Student: The target is the MalT-like TPR region domain-containing protein from Merismopedia glauca.

Target sequence: MNGQCYALLMLGFIHLWQDDYPRAISYFQDTLSQAKLYRYKHHMAISLAQLSYIYSGTDRIDLAQKLAKQALAVARKTDNAFFQLHH

Starting minibinder: MEFFKEAVKEILREAVKNGYPEVPLVLPSEKGRPLPAKLIPIQENGKLIIKAKLENKNGKVYDFEIETSDDEDVDDGVIDRLFKLVDEVS

The predicted pose of the binder on its target:
Amino acid sequence: MNGQCYALLMLGFIHLWQDDYPRAISYFQDTLSQAKLYRYKHHMAISLAQLSYIYSGTDRIDLAQKLAKQALAVARKTDNAFFQLHH
Amino acid sequence: MEFFKEAVKEILREAVKNGYPEVPLVLPSEKGRPLPAKLIPIQENGKLIIKAKLENKNGKVYDFEIETSDDEDVDDGVIDRLFKLVDEVS
């Protein structure tokens, strides 16, 4: 288990719970980048889903849907699905 | 919302399959603020049970157990029950 990746994810949740959306987004983006580097699919899917949730509360509904579809693709456990869907 | 719920289902299915001890998420509520959740898959007597620890806006923590129709898998029924519980405590 990557403790740094998990810590970044938890920081995202803390700031989200406090309504600090800019910091929550930043931490979830950091989590996603690190999870992608180390191929931690679980953390990738969670961070994508949480980013999707944040953007669904804005006027960026298209981005929210894209992020949710990416989370779904990653969570369905095909190693190539993430790369195929983000095109 | 539909893709988000499907993503939650598949994230939880991955956790069950790979033996992750918990899945932390913040889940949207139709009736209030999104709330922190911790989903814990447990095998009990050959049955898969999803423990859901939900914290509402007042800081009260609720512990629920959601039984699955499939002893080893998470289905739409689990997700439907989860989001109903989120709405009830939020």

All structures and binding effects here are predicted rather than measured.

What happens if the binder changes V to L at position 23 and L to Q at position 25?

Tutor: Computed binding goes down sharply. In the starting design, which stays the parent, these first-strand residues rest against target H42 and I46, respectively. The mutant has no reliable pose, but polar glutamine plausibly suits the hydrophobic I46 poorly.

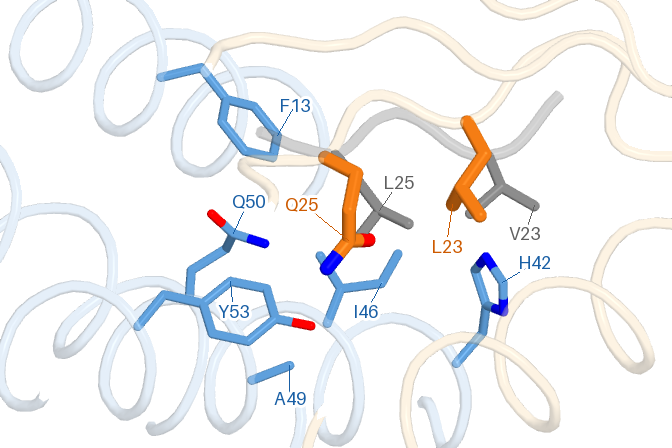
Mutations V to L at position 23 and L to Q at position 25, old side chains gray and new orange, with target residues including H42 and I46 in blue. Only one of the repeated predictions is pictured each time, with dashes for its possible hydrogen bonds; the description keeps to bonds found in a majority of the models.

Student: What about F to V at position 4 and E to A at position 55?

Tutor: The predicted effect is strongly negative. Binder F4, in the first helix, meets target A49, while third-strand E55 meets target W17. Shortening both may remove packing, though the mutant cannot be placed confidently.

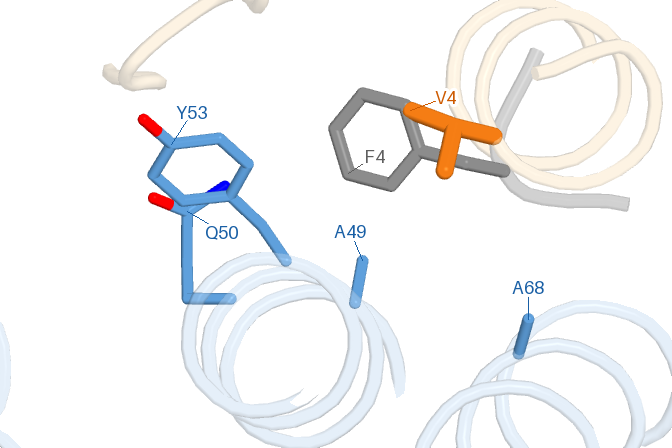
F to V at position 4, near target A49 and Y53.

Student: And E to W at position 14 with V to W at position 26?

Tutor: That mutant is far inferior by the score. Binder E14 touches target H42, and binder V26 sits against target F13 and L16 while making a backbone hydrogen bond to Q50. Tryptophans may be too bulky here, but no dependable pose confirms it.

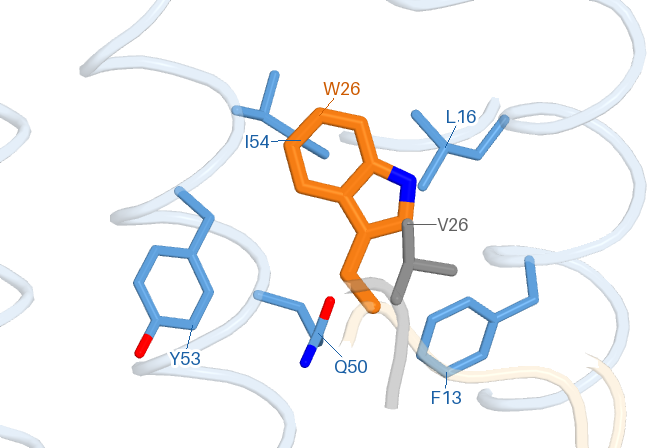
V to W at position 26, near target F13, L16 and Q50.

Student: How do A to Y at position 15 and V to T at position 23 fare?

Tutor: They are predicted to be very damaging. Target H42 is grazed by binder A15 and covered by V23. The new arrangement is uncertain; a large ring or an added hydroxyl could disturb that fit.

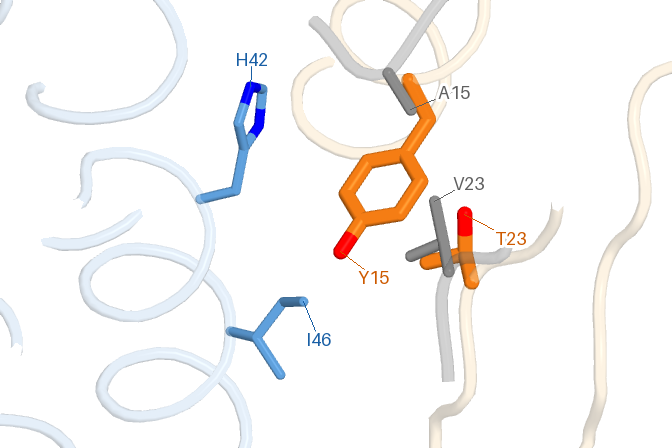
A to Y at position 15 and V to T at position 23, near target H42 and I46.

Student: What of F to M at position 4 and R to E at position 33?

Tutor: Computed binding goes far down. Binder R33, in the second strand, forms a salt bridge with target D19 and a hydrogen bond to the W17 backbone. Glutamate could repel D19, and methionine removes the ring beside target A49. Without a credible pose, either remains possible.

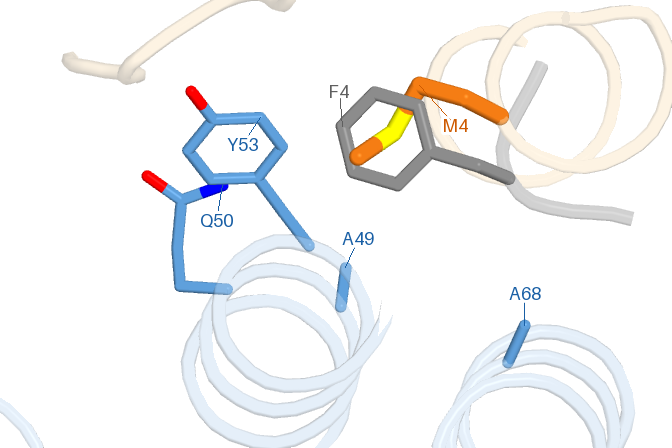
F to M at position 4, overlaid on the parent's pose near target A49 and Y53.

Student: And F to E at position 4 with L to P at position 25?

Tutor: The predicted effect is heavily negative, and no trustworthy pose emerges. A charge replaces the ring against target A49, while proline may distort the binder strand that meets target I46.

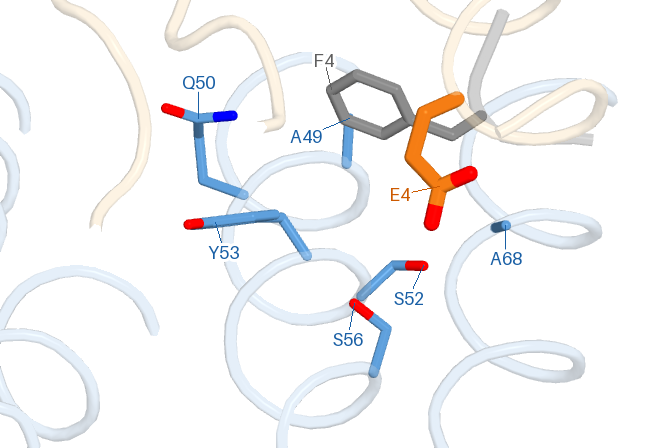
F to E at position 4, overlaid on the parent's pose near target A49 and Y53.

Student: What about P to Q at position 24 and P to K at position 34?

Tutor: Computed binding goes up greatly, and this mutant becomes the parent. Binder Q24 keeps proline's contacts with target M10 and F13. Where binder P34 touched only target Y53, K34 also lies along L16 and W17, forms a salt bridge with D19 and hydrogen-bonds to Y21. Lysine's long hydrocarbon stem and charged tip seem well matched to this patch, although the mutations share the credit. Elsewhere, binder K17 no longer sits near the like charge of target K77, and hydrogen bonds from binder E22 to target Y6 and binder R33 to target W17 disappear.

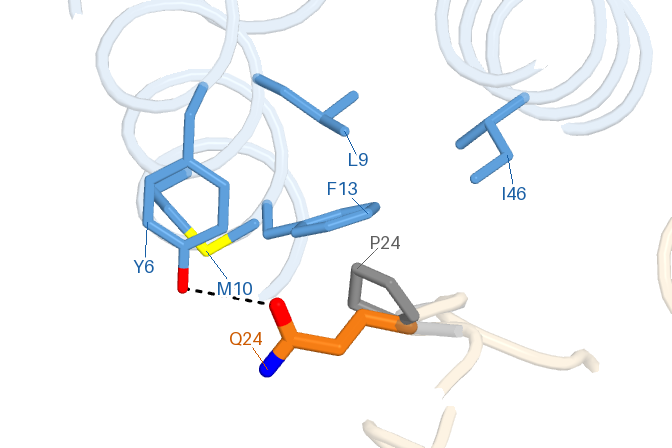
P to Q at position 24, near target M10 and F13.

Student: On that parent, what do F to N at position 4 and K to L at position 17 do?

Tutor: They are predicted to be severely damaging. Binder F4 now contacts target A49 and Y53, whereas K17 has no stable partner. The mutant's placement is unresolved, but losing the hydrophobic ring is the likelier cause.

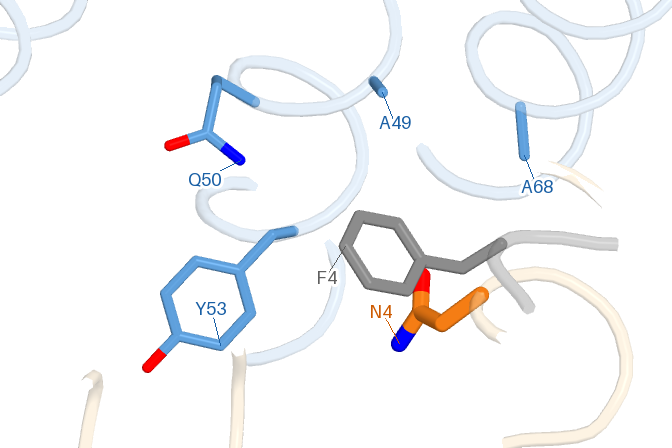
F to N at position 4, overlaid on the parent's pose near target A49 and Y53.

Student: And Y to F at position 20 with L to R at position 35?

Tutor: This mutant is inferior by the score. Either ring at loop position 20 leans on target H42, and neither residue at 35 holds a target contact, so the contacts leave the drop unexplained.

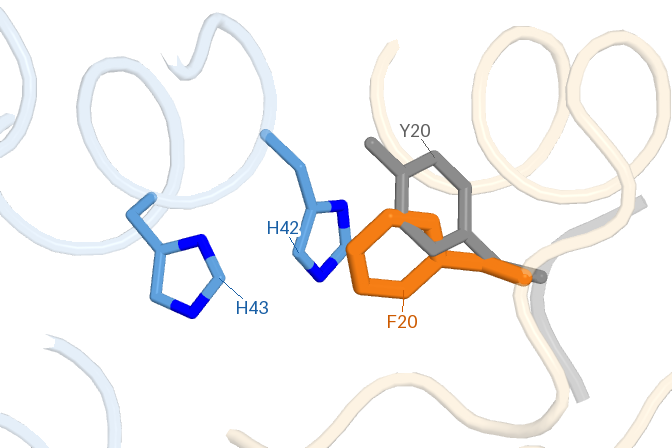
Y to F at position 20, near target H42 and H43.

Student: How about E to D at position 10 and L to V at position 25?

Tutor: Computed binding goes down steeply. Binder E10 reaches target L72 and R76, and binder L25 reaches I46. The replacements are chemically similar but shorter, so reach may matter, though there is no reliable pose to check.

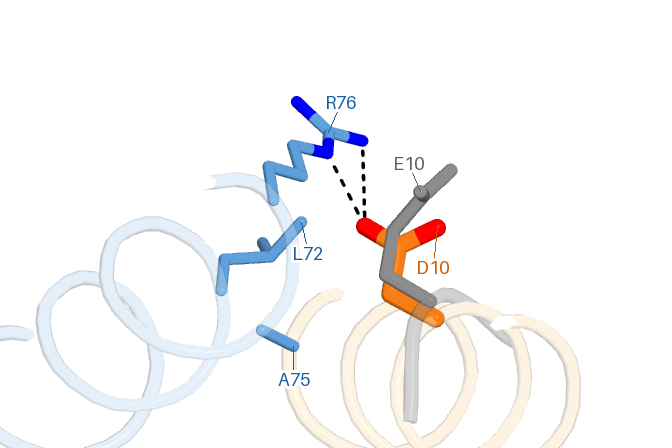
E to D at position 10, near target L72 and R76.

Student: What follows from E to H at position 10 and N to H at position 18?

Tutor: The predicted effect is strongly negative. Binder H10 retains target L72 and R76 and adds A75, while position 18 goes from no steady contact to brushing target T78. Packing does not explain this; losing the negative charge near R76 might contribute.

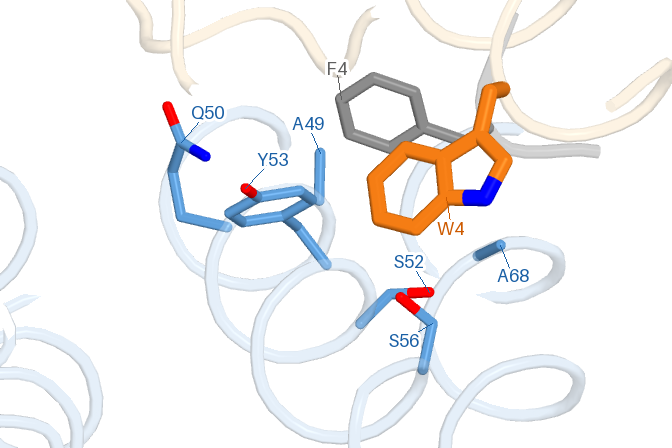
F to W at position 4, near target A49 and Y53.

Student: That sits alongside another pair, F to W at position 4 and L to R at position 35. How does it fare?

Tutor: Computed binding goes down for that mutant, which comes just before the histidine pair and shares its parent. Binder W4 keeps target Y53 but loses A49, and binder L25 leaves target I46, although K34 gains packing against target Y21. R35 still has no steady partner. The larger ring may shift the fit, but arginine could also contribute.

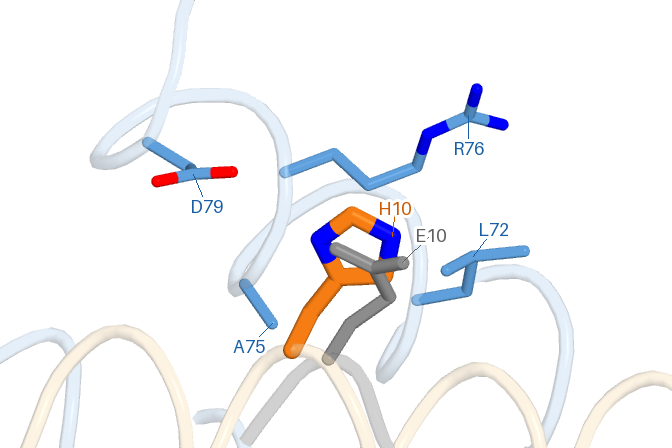
E to H at position 10, near target L72, A75 and R76.

Student: And F to W at position 4 with K to M at position 17?

Tutor: The pair is predicted to be damaging. Binder W4 gives up target A49 and Y53 and only skims S52 and A68, while position 17 stays unengaged. Binder E14 loses target K41, though L25 gains target F13. Both tryptophan mutants lose A49, suggesting that phenylalanine is the better size.

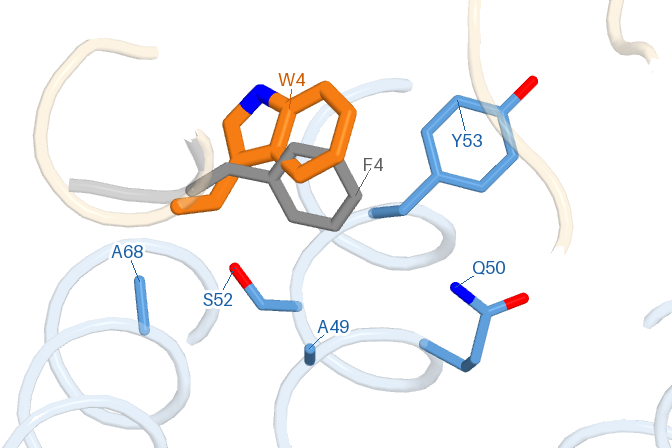
F to W at position 4, near target A49, S52, Y53 and A68.

Student: What about F to L at position 3 and V to I at position 26?

Tutor: This mutant is superior by the score and becomes the parent. Binder L3 keeps target Q65 and K69 but drops A68, and binder A7 loses target A71 and L72. I26 preserves valine's contacts with target F13, L16 and Q50. Its extra carbon may fill that hydrophobic patch better, but the contacts show no clear cause.

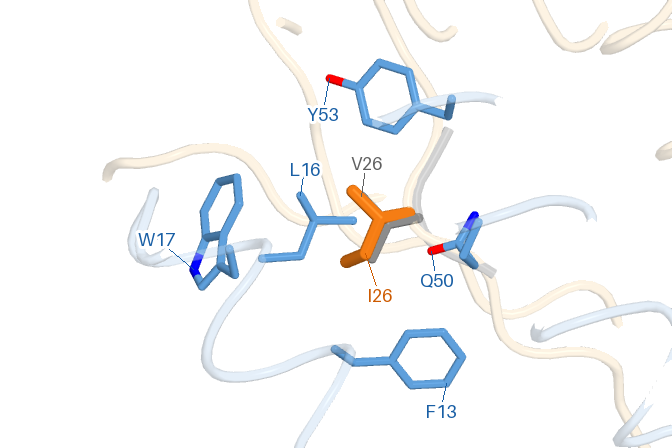
V to I at position 26, near target F13, L16 and Q50.

Student: How do E to A at position 10 and E to I at position 55 compare?

Tutor: They are predicted to be tolerated, with little change, so the parent stays. Binder A10 loses glutamate's salt bridge to target R76 and only grazes L72, A75 and R76. Position 55 brushes target W17 either way. The charge at 10 thus looks dispensable here, which weakens it as an explanation for the histidine mutant.

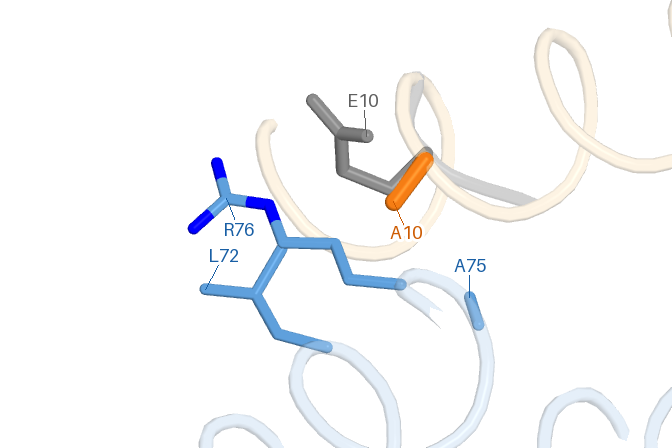
E to A at position 10, near target L72, A75 and R76.

Student: And Y to F at position 20 with N to V at position 56?

Tutor: The predicted effect is neutral, and neither is kept. Binder position 20 still meets target H42 and position 56 still skims W17, while binder L25 loses a contact with target Q50. The hydroxyl seems unnecessary, which points toward R35 in the earlier F20 mutant.

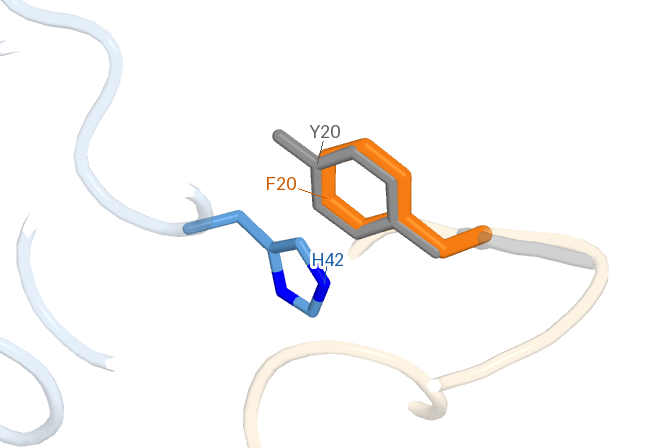
Y to F at position 20, beside target H42.

Student: What of L to V at position 35 and P to A at position 36?

Tutor: They are predicted to be advantageous, and both enter the parent. As before, position 35 grazes target W17 and position 36 rests against it. Binder I26 gains target W17 and A7 regains target L72, while Q24 loses a hydrogen bond to target Y6 and L25 loses target Q50. Valine favors strands, and removing proline frees the backbone, so the second strand may settle better.

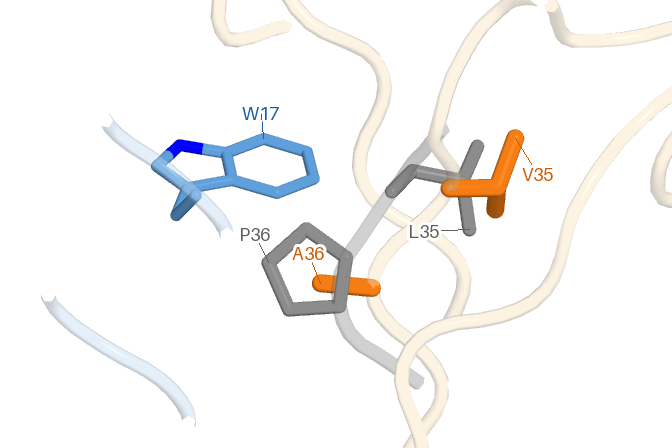
L to V at position 35 and P to A at position 36, beside target W17.

Student: And E to N at position 14 with K to F at position 34?

Tutor: Computed binding goes down sharply. Binder F34 contacts target L16, W17, Y21 and Y53, but lacks lysine's salt bridge to D19 and hydrogen bond to Y21. Binder K57 pairs with D19 instead. N14 trades target K41 for a faint touch on A75, and binder A7 and Q24 lose target L72 and F13, respectively. Lysine's charged tip probably matters, though its effect is not isolated.

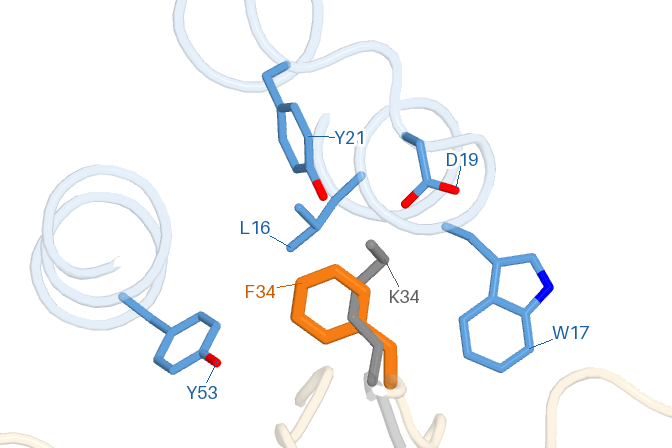
K to F at position 34, near target W17, D19, Y21 and Y53.

Student: What about L to F at position 3 and E to M at position 6?

Tutor: Computed binding is about unchanged, so the parent stays. Either residue at 3 contacts target Q65, A68 and K69. Binder M6 keeps target L72 but loses the salt bridge to R76. This hints that I26 drove the earlier gain more than L3 did.

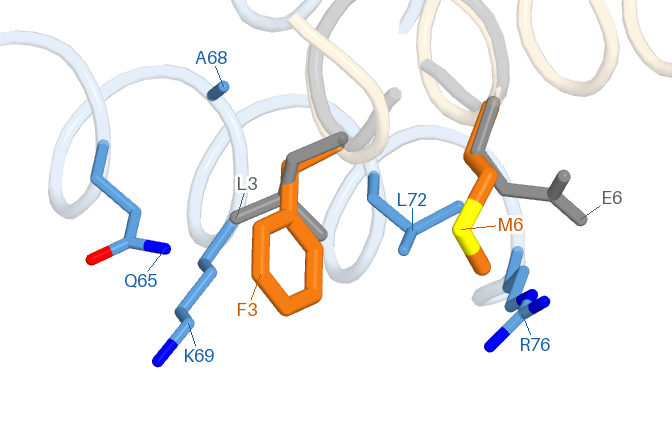
L to F at position 3 and E to M at position 6, near target K69, L72 and R76.

Student: Which design is best overall?

Tutor: The current parent, carrying L3, Q24, I26, K34, V35 and A36. It is far superior to the start by the score, with a confidently predicted interface.

Its sequence: MELFKEAVKEILREAVKNGYPEVQLILPSEKGRKVAAKLIPIQENGKLIIKAKLENKNGKVYDFEIETSDDEDVDDGVIDRLFKLVDEVS

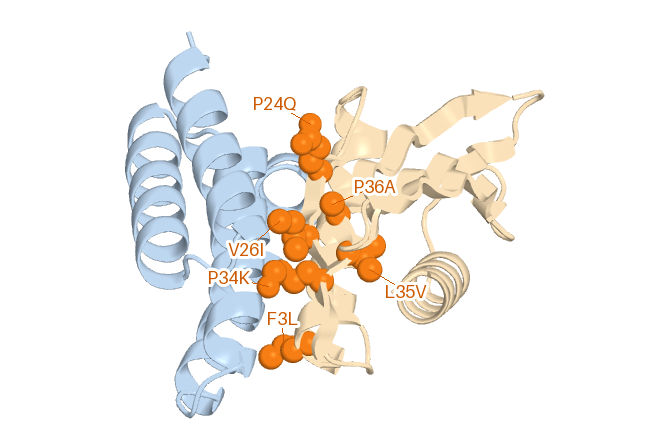
The final complex, with the target pale blue, the binder pale orange and side chains that differ from the start as orange spheres.

Student: What does this target want from a binder?

Tutor: Since mutations come in pairs, single-position lessons are inferences. The predictions favor lysine at binder position 34, lying across target L16, W17 and Y53 to reach D19 and Y21. They favor medium-sized hydrophobic residues in the first strand: V23 against target H42, L25 against I46, and I26 against F13 and L16, with its backbone bonded to Q50. They also favor binder F4 against target A49 and Y53, and compact V35 and A36 beside target W17.

Binder positions 3, 6, 20, 55 and 56 appear more forgiving, and salt bridges to target R76 look optional. The predictions argue against replacing F4 or K34, shortening L25 or making it polar, and placing tryptophan at 26 or arginine at 35.